Researcher: The target is a DUF664 domain-containing protein from a Chloroflexota bacterium.

Target sequence: MMSSLSTIKTLFEYNCWANRRMLAACAGLTVEEWSREVNQSWGSVHKLLTHMFAAETVWLARWMGTSPKALRQAADFPTYGDLVRAWEGLNAETELFIAGCDEKALKREVAYTNTKGETRTFPLGQLMLHVANHATHHRGELAAMLSSFGVDHPEDDLLWYLRELKEGK

Starting minibinder: SPLLELIREQVKWAKENVGKFLGDEEFRKEVGPEIEKILNIDVDEVKDDEEKLKEYIRALVKLSFAIQMAIEEHQ

Computed backbone of the complex, before any changes:
Amino acid sequence: MMSSLSTIKTLFEYNCWANRRMLAACAGLTVEEWSREVNQSWGSVHKLLTHMFAAETVWLARWMGTSPKALRQAADFPTYGDLVRAWEGLNAETELFIAGCDEKALKREVAYTNTKGETRTFPLGQLMLHVANHATHHRGELAAMLSSFGVDHPEDDLLWYLRELKEGK
Amino acid sequence: SPLLELIREQVKWAKENVGKFLGDEEFRKEVGPEIEKILNIDVDEVKDDEEKLKEYIRALVKLSFAIQMAIEEHQ
Repeated sequence: MMSSLSTIKTLFEYNCWANRRMLAACAGLTVEEWSREVNQSWGSVHKLLTHMFAAETVWLARWMGTSPKALRQAADFPTYGDLVRAWEGLNAETELFIAGCDEKALKREVAYTNTKGETRTFPLGQLMLHVANHATHHRGELAAMLSSFGVDHPEDDLLWYLRELKEGK
Repeated sequence: SPLLELIREQVKWAKENVGKFLGDEEFRKEVGPEIEKILNIDVDEVKDDEEKLKEYIRALVKLSFAIQMAIEEHQ
């Protein structure tokens, strides 16, 4: 039987793996493709990736009881290389955070203020579920942008990750 | 183990970078206890005690995150 801890850890480890794969898929984009405004939602690959990074950074801060003053913007990471370096740091910190979690941690109530100024409180485990699920939504948006450029993107589905774990990859 | 290697790499990184911010009072207020723990305790002292290892990891994450944010704010 999978515990709540094991389930949450697997899902969030998947989230890090999937983000890493999709970010890597963007390595070959030209400067024009990187910045190309393709829709009225997130606009460009640059802006979408920066939002994904910034959102997860804010959530990690909230889980550790710290409060960044500002959400990072695309201008803070002008190039793909800038964002990759920052995200590698976030991934290392996230992997360590997950490794430090136990069942008691998942039940800890985390209070935060949302973008509308409202205070919310949820157990850490539920917030981890939310972050992983919301990131899946954004990876779908990213895949659509890449496809519109004729750029291939990897399989990033949870089942693909689970297959790799079973095969020891 | 891969986890211990990740911890050691991150501790090395944190030690190499923390000095830049030790003069910052707000930084010290935020992570002073974590600085003290990571600078004074080697992971090998706690690796065989699951609860102490998790406490060590949590301190490392908090410190590492604070260092990264401080670096980015100074660029």

Modeller: All structures and binding outcomes here come from computed models of the complex, not from measurements.

Researcher: Binder I57, in helix 3, rests against target L96. If we swap I to H at position 57, would binding suffer?

Modeller: Yes, predicted binding suffers, so isoleucine stays. Histidine hydrogen-bonds to the backbone of target L96 and also reaches F97 and G100, but binder R58 loses its hydrogen bond. Burying a polar ring on this greasy patch may cost more than it returns.

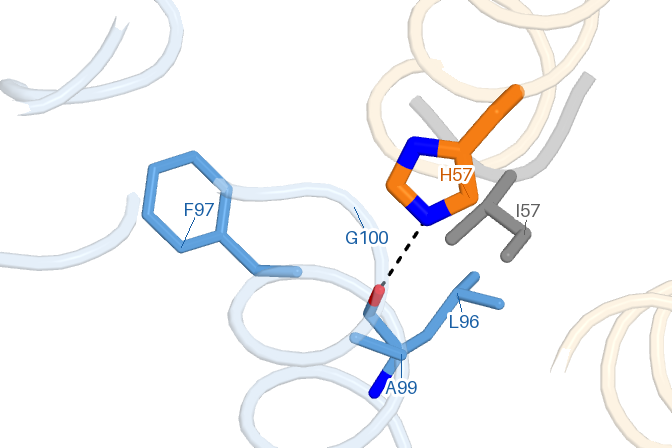
I to H at position 57 beside target L96, F97 and G100, with the old side chain gray, the new one orange and target residues blue. Dashes in these pictures mark polar contacts in a single prediction; the text goes by what most predictions agree on, which may be fewer bonds.

Researcher: Binder R58 hydrogen-bonds to the backbone of target G100. With R to F at position 58, does the binder become less sticky?

Modeller: No, it is predicted to be far stickier, and this mutant becomes the parent sequence. The ring lies against target F97, G100 and C101, and binder K54 gains a salt bridge to target D102. A broad nonpolar face probably suits this surface better than a flexible, charged chain.

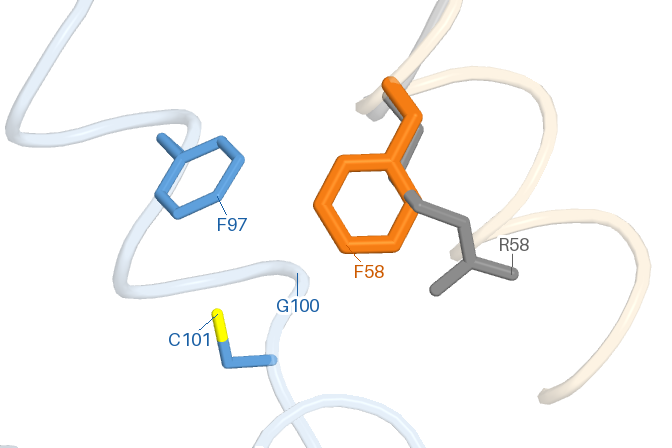
R to F at position 58, with target F97, G100 and C101.

Researcher: Binder E72, late in helix 3, forms a salt bridge with target R72. Is E to F at position 72 a help, a hindrance or neither?

Modeller: Neither, really, in the models, so the parent sequence stands. Phenylalanine gives up the salt bridge and meets target F77, apparently an even trade.

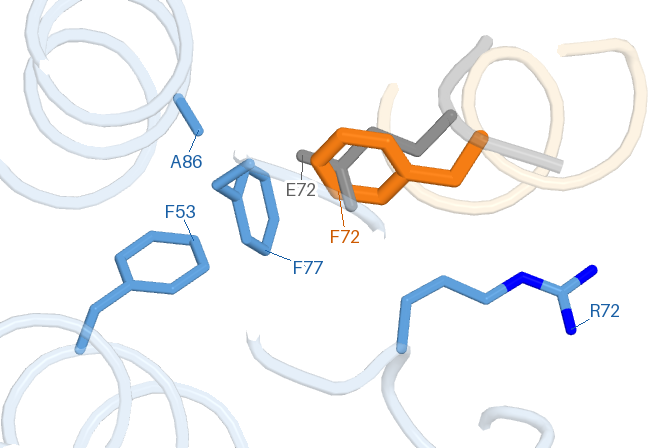
E to F at position 72, with target R72 and F77.

Researcher: Binder L60 leans on target L96. Is L to H at position 60 likely to strengthen binding?

Modeller: No, it is predicted to weaken it greatly, and leucine stays. Histidine finds no lasting contact, and the salt bridge from binder E73 to target K69 disappears. Target L96 seems to need nonpolar neighbours, as position 57 also suggests.

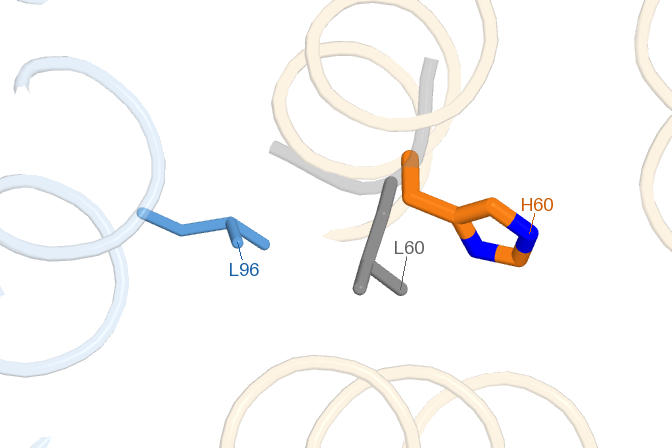
L to H at position 60, with target L96.

Researcher: Binder Q68 grazes target E93, while Q75, at the binder's tip, has no regular partner. Will the target be held less tightly after Q to K at position 68 and Q to R at position 75?

Modeller: Yes, less tightly by prediction, so the pair is dropped. The lysine forms a salt bridge with target E93 and the arginine with target D76, but binder S64, F65 and M69 each lose some packing. That may outweigh the new charge pairs, though neither swap can be blamed alone.

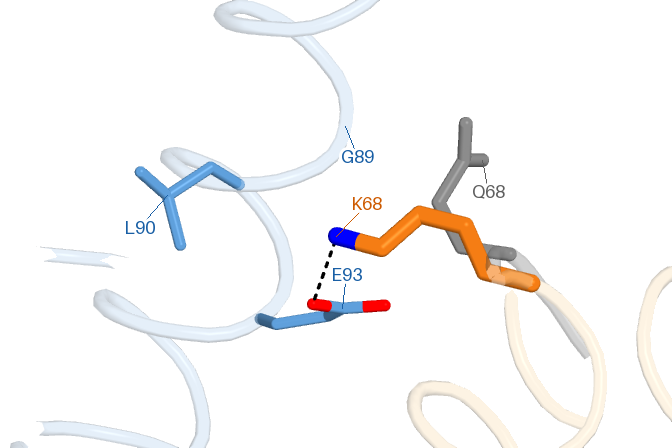
Q to K at position 68, with target G89, L90 and E93.

Researcher: Binder F65 touches target T57, L60, A61, M64 and E93, and binder M69 touches target P68 and R72. How do F to L at position 65 and M to Q at position 69 affect the favourability of binding?

Modeller: Computed favourability goes up, and both swaps enter the parent sequence. Leucine retains target L60, M64 and E93, while glutamine only brushes target K69. Binder F58 now reaches target M64 and A105, and binder V61 reaches target L60. The pair may let helix 3 settle more snugly, but their shares cannot be separated.

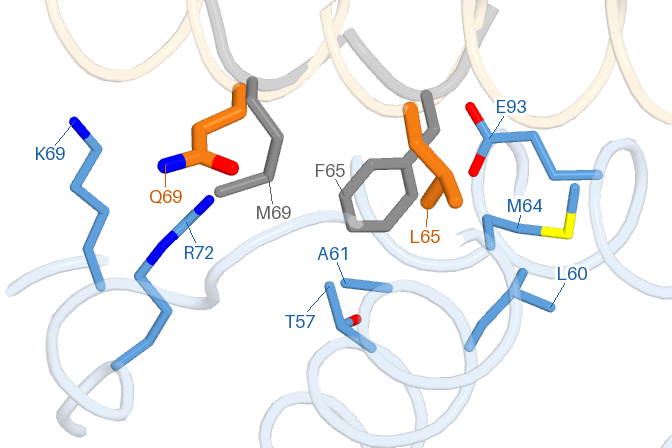
F to L at position 65 and M to Q at position 69, with target L60, M64, K69, R72 and E93.

Researcher: Binder K62 lies along target M64 and T66, and binder L65 against target L60, M64 and E93. Would binding suffer with K to I at position 62 and L to V at position 65?

Modeller: Yes, severely in the prediction, and neither is kept. The mutant has no reliable placement on the target, so contacts cannot explain it. Both new side chains branch near the backbone, which helices tend to disfavour, but that is only a possibility here.

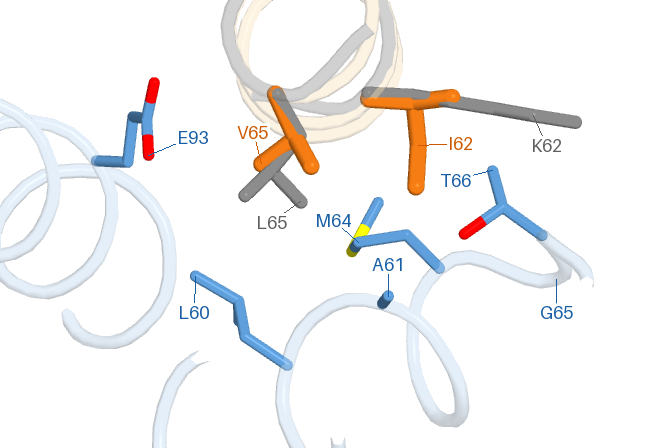
K to I at position 62 and L to V at position 65, overlaid on the earlier design's pose, with target L60, M64, T66 and E93.

Researcher: Binder L65 has those same partners, and binder E72 pairs with target R72. With L to Y at position 65 and E to A at position 72, is the binder less sticky?

Modeller: Yes, it is modelled as less sticky, so the parent sequence stays. Tyrosine hydrogen-bonds to the backbone of target T57 and touches A61 and M64, while alanine hardly reaches target R72. Binder F58 also loses target M64. Either the bulky ring or the missing salt bridge could be responsible.

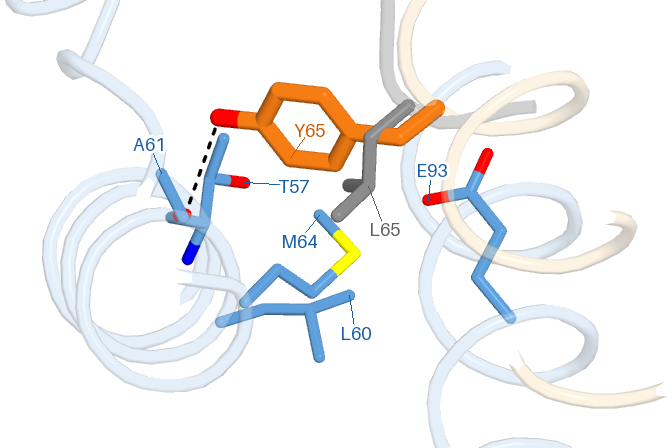
L to Y at position 65, with target T57, A61 and M64.

Researcher: Binder K54 touches target G100 and forms a salt bridge with D102. What is your verdict on K to L at position 54?

Modeller: A large predicted hindrance, so lysine stays. The bound arrangement is too uncertain to read new contacts from. Leucine cannot pair with target D102, which plausibly removes an anchor for this end of helix 3.

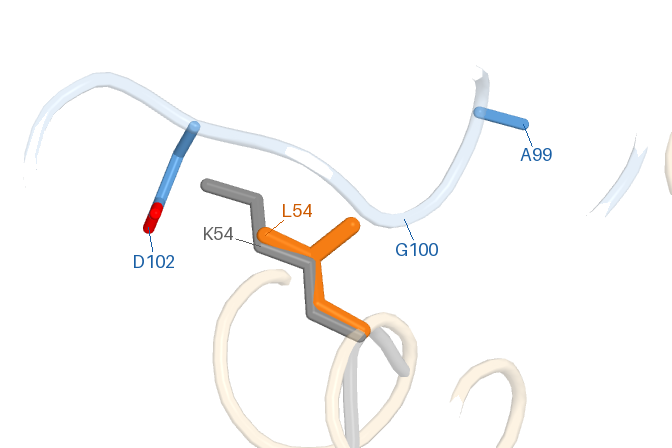
K to L at position 54, with target A99, G100 and D102.

Researcher: Binder E51 sits near target D102, another negative charge. Is E to G at position 51 likely to strengthen binding?

Modeller: No, the prediction is neutral, and the swap is not kept. Glycine makes no consistent target contact. Perhaps the repulsion is mild, or glycine's flexibility offsets the relief.

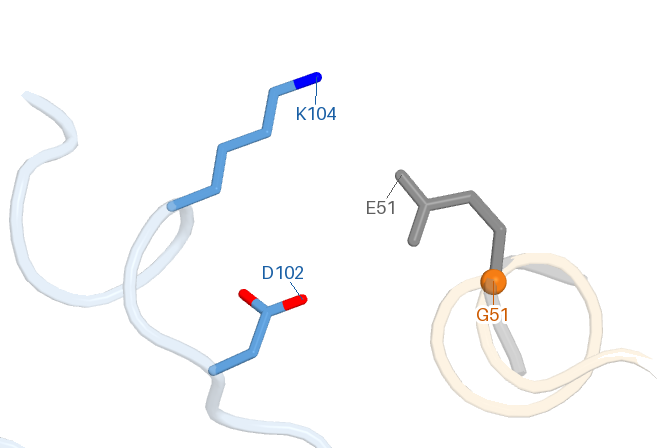
E to G at position 51, with target D102 and K104.

Researcher: Binder E26, in helix 2, forms a salt bridge with target K69, and binder K62 touches target M64 and T66. Will the target be bound less tightly after E to V at position 26 and K to L at position 62?

Modeller: Yes, far less tightly in the models, and both are discarded. Valine makes no stable contact, and leucine holds only target M64. Binder E30 loses target T66, and binder F58 loses target C101 and A105. The disturbance seems to spread across the interface, and either swap could start it.

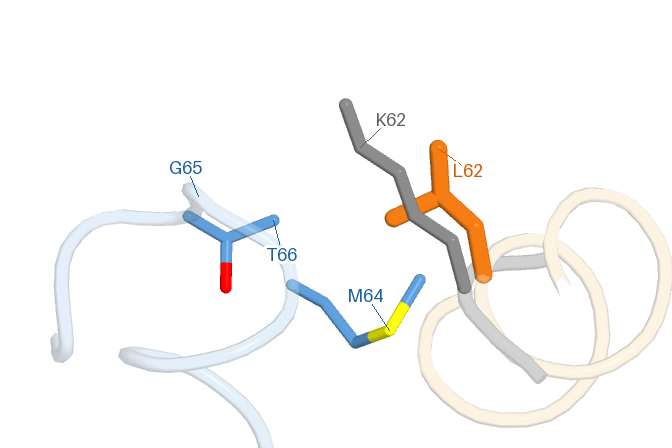
K to L at position 62, with target M64, G65 and T66.

Researcher: Binder E30 touches T66 in a target loop, and binder S64 touches target E93. How does binding favourability respond to E to H at position 30 and S to H at position 64?

Modeller: It is essentially unaffected in the prediction, so the parent sequence stands. Binder H30 keeps target T66, while binder H64 touches target G89 and hydrogen-bonds to E93. Binder E26 loses its salt bridge, perhaps cancelling the gains.

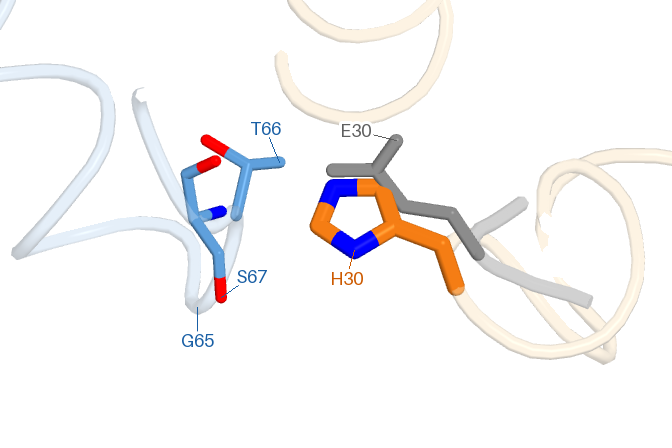
E to H at position 30, with target G65, T66 and S67.

Researcher: Binder L65 sits among target L60, M64 and E93. If we swap L to M at position 65, would binding suffer?

Modeller: No, it is expected to hold steady, and leucine stays. Methionine keeps those partners and adds target A61, while binder L3, E26 and E30 lose contacts. The site appears to accept either nonaromatic, hydrophobic chain.

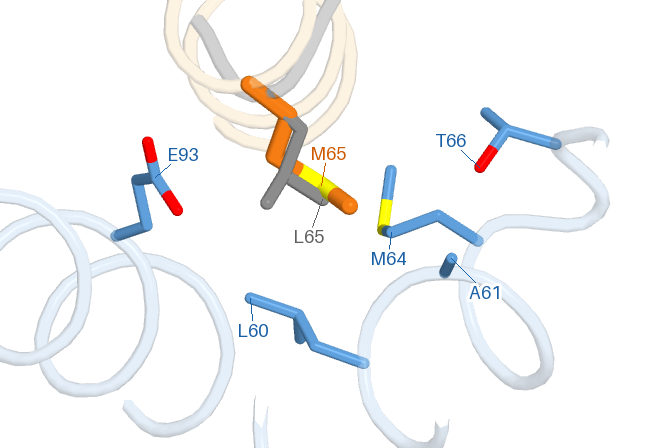
L to M at position 65, with target L60, A61, M64 and E93.

Researcher: Binder Q68 still only skims target E93. With Q to K at position 68 alone, does the binder become less sticky?

Modeller: No, it is predicted to be stickier, and lysine joins the parent sequence. It lies against target E93 and forms a salt bridge, apparently adding attraction without costing other contacts. The earlier setback may therefore reflect the accompanying arginine at binder position 75, or the different residues then at 65 and 69.

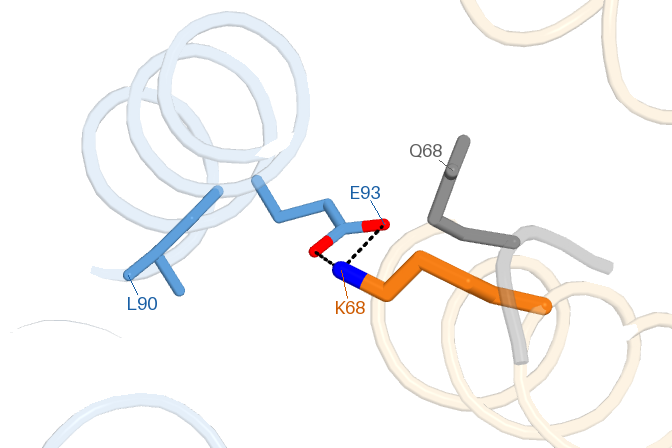
Q to K at position 68, with target L90 and E93.

Researcher: Binder F58 now covers target M64, F97, G100, C101 and A105. Does F to I at position 58 help, hinder or do neither?

Modeller: It hinders predicted binding, so phenylalanine stays. Isoleucine reaches only target M64 and G100, and binder K54 loses its salt bridge. Being hydrophobic seems insufficient here without the ring's breadth.

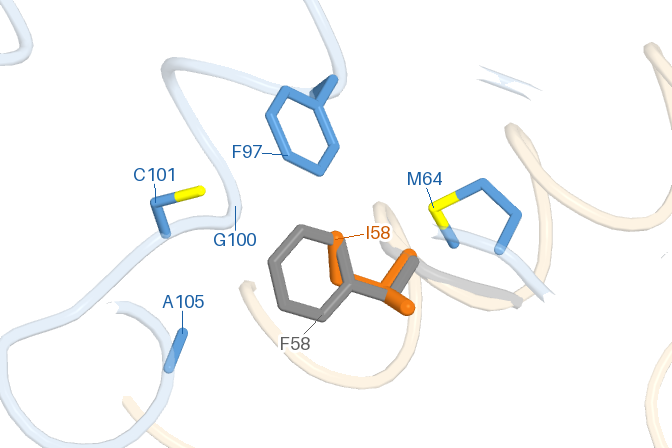
F to I at position 58, with target M64, F97, G100, C101 and A105.

Researcher: With binder F58 on that same patch, is the reversal, F to R at position 58, likely to strengthen binding?

Modeller: No, modelled binding weakens, and the parent sequence is unchanged. Arginine hydrogen-bonds to the backbone of target G100 and pairs with D102, while binder K54 loses that partner. It probably just replaces an existing salt bridge while surrendering the ring's packing.

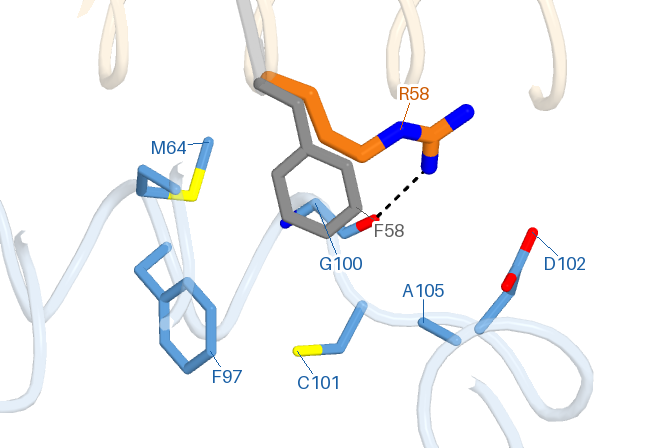
F to R at position 58, with target F97, G100 and D102.

Researcher: Binder K54 meets target G100 and D102, and binder Q69 rests on target P68. Will the target be held less tightly after K to D at position 54 and Q to E at position 69?

Modeller: Yes, much less tightly by prediction, so neither is kept. Aspartate puts a negative charge beside target D102, while glutamate keeps target P68 and hydrogen-bonds to the backbone of K69. Turning attraction into repulsion is the likelier cause, consistent with the leucine mutant at binder position 54, though the swaps are not separated here.

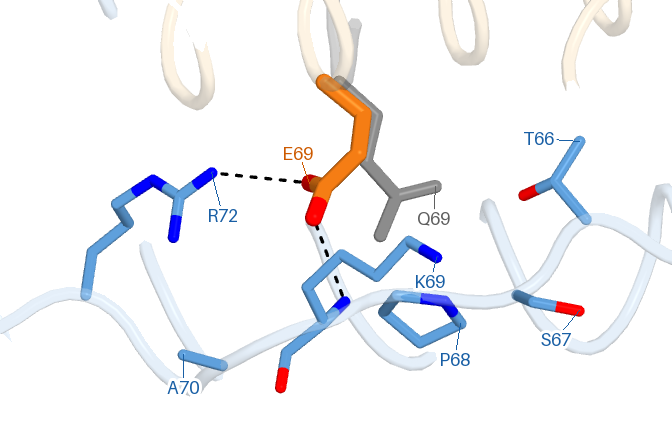
Q to E at position 69, with target P68 and K69.

Researcher: Binder S64 contacts target E93, and binder Q69 contacts target P68. What happens to binding favourability with S to G at position 64 and Q to R at position 69?

Modeller: It goes down in the models, and both swaps are dropped. Glycine scarcely meets target E93, arginine only skims target A61, T66 and P68, and binder L65 loses target M64. Glycine may loosen the helix, or arginine may fit the target loop poorly.

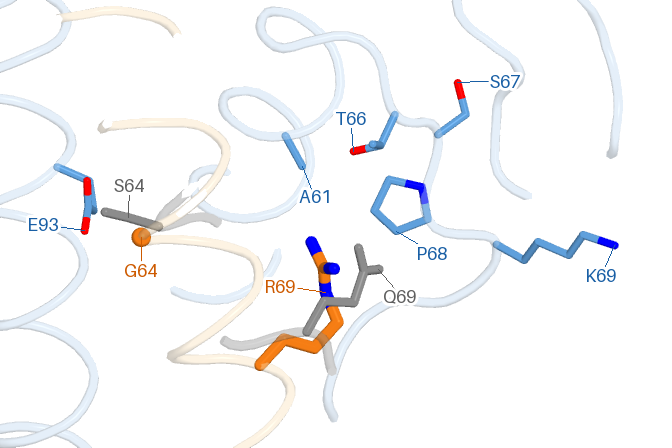
S to G at position 64 and Q to R at position 69, with target A61, T66, P68 and E93.

Researcher: Which design comes out best overall?

Modeller: The one carrying R to F at position 58, F to L at position 65, Q to K at position 68 and M to Q at position 69. It is predicted to bind far better than the start, with a confidently modelled interface.

Final sequence: SPLLELIREQVKWAKENVGKFLGDEEFRKEVGPEIEKILNIDVDEVKDDEEKLKEYIFALVKLSLAIKQAIEEHQ

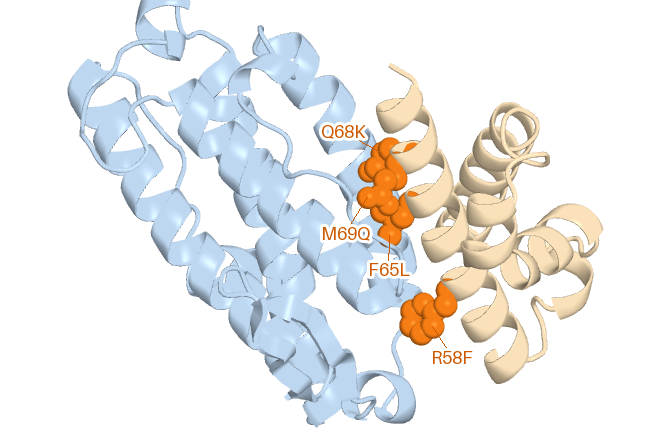
The whole final complex, with the target pale blue, the binder pale orange and side chains that differ from the start as orange spheres.

Researcher: What does this target want from a binder?

Modeller: The predictions favour a hydrophobic face on helix 3. Binder I57, L60 and V61 cover target L96, an aromatic ring at binder position 58 spans the patch around target F97 and G100, and leucine or methionine at binder position 65 meets target L60 and M64. Positive charges flank this face, with binder K54 pairing with target D102 and binder K68 with target E93. Binder positions 51 and 72 appear more forgiving.

On the binder, the predictions argue against histidine at 57 or 60, losing the ring at 58 and removing the positive charge at 54. Keeping K62 and avoiding valine or tyrosine at 65 also look prudent, though that evidence comes from paired swaps. Extra polar contacts seem worthwhile mainly when the existing packing survives.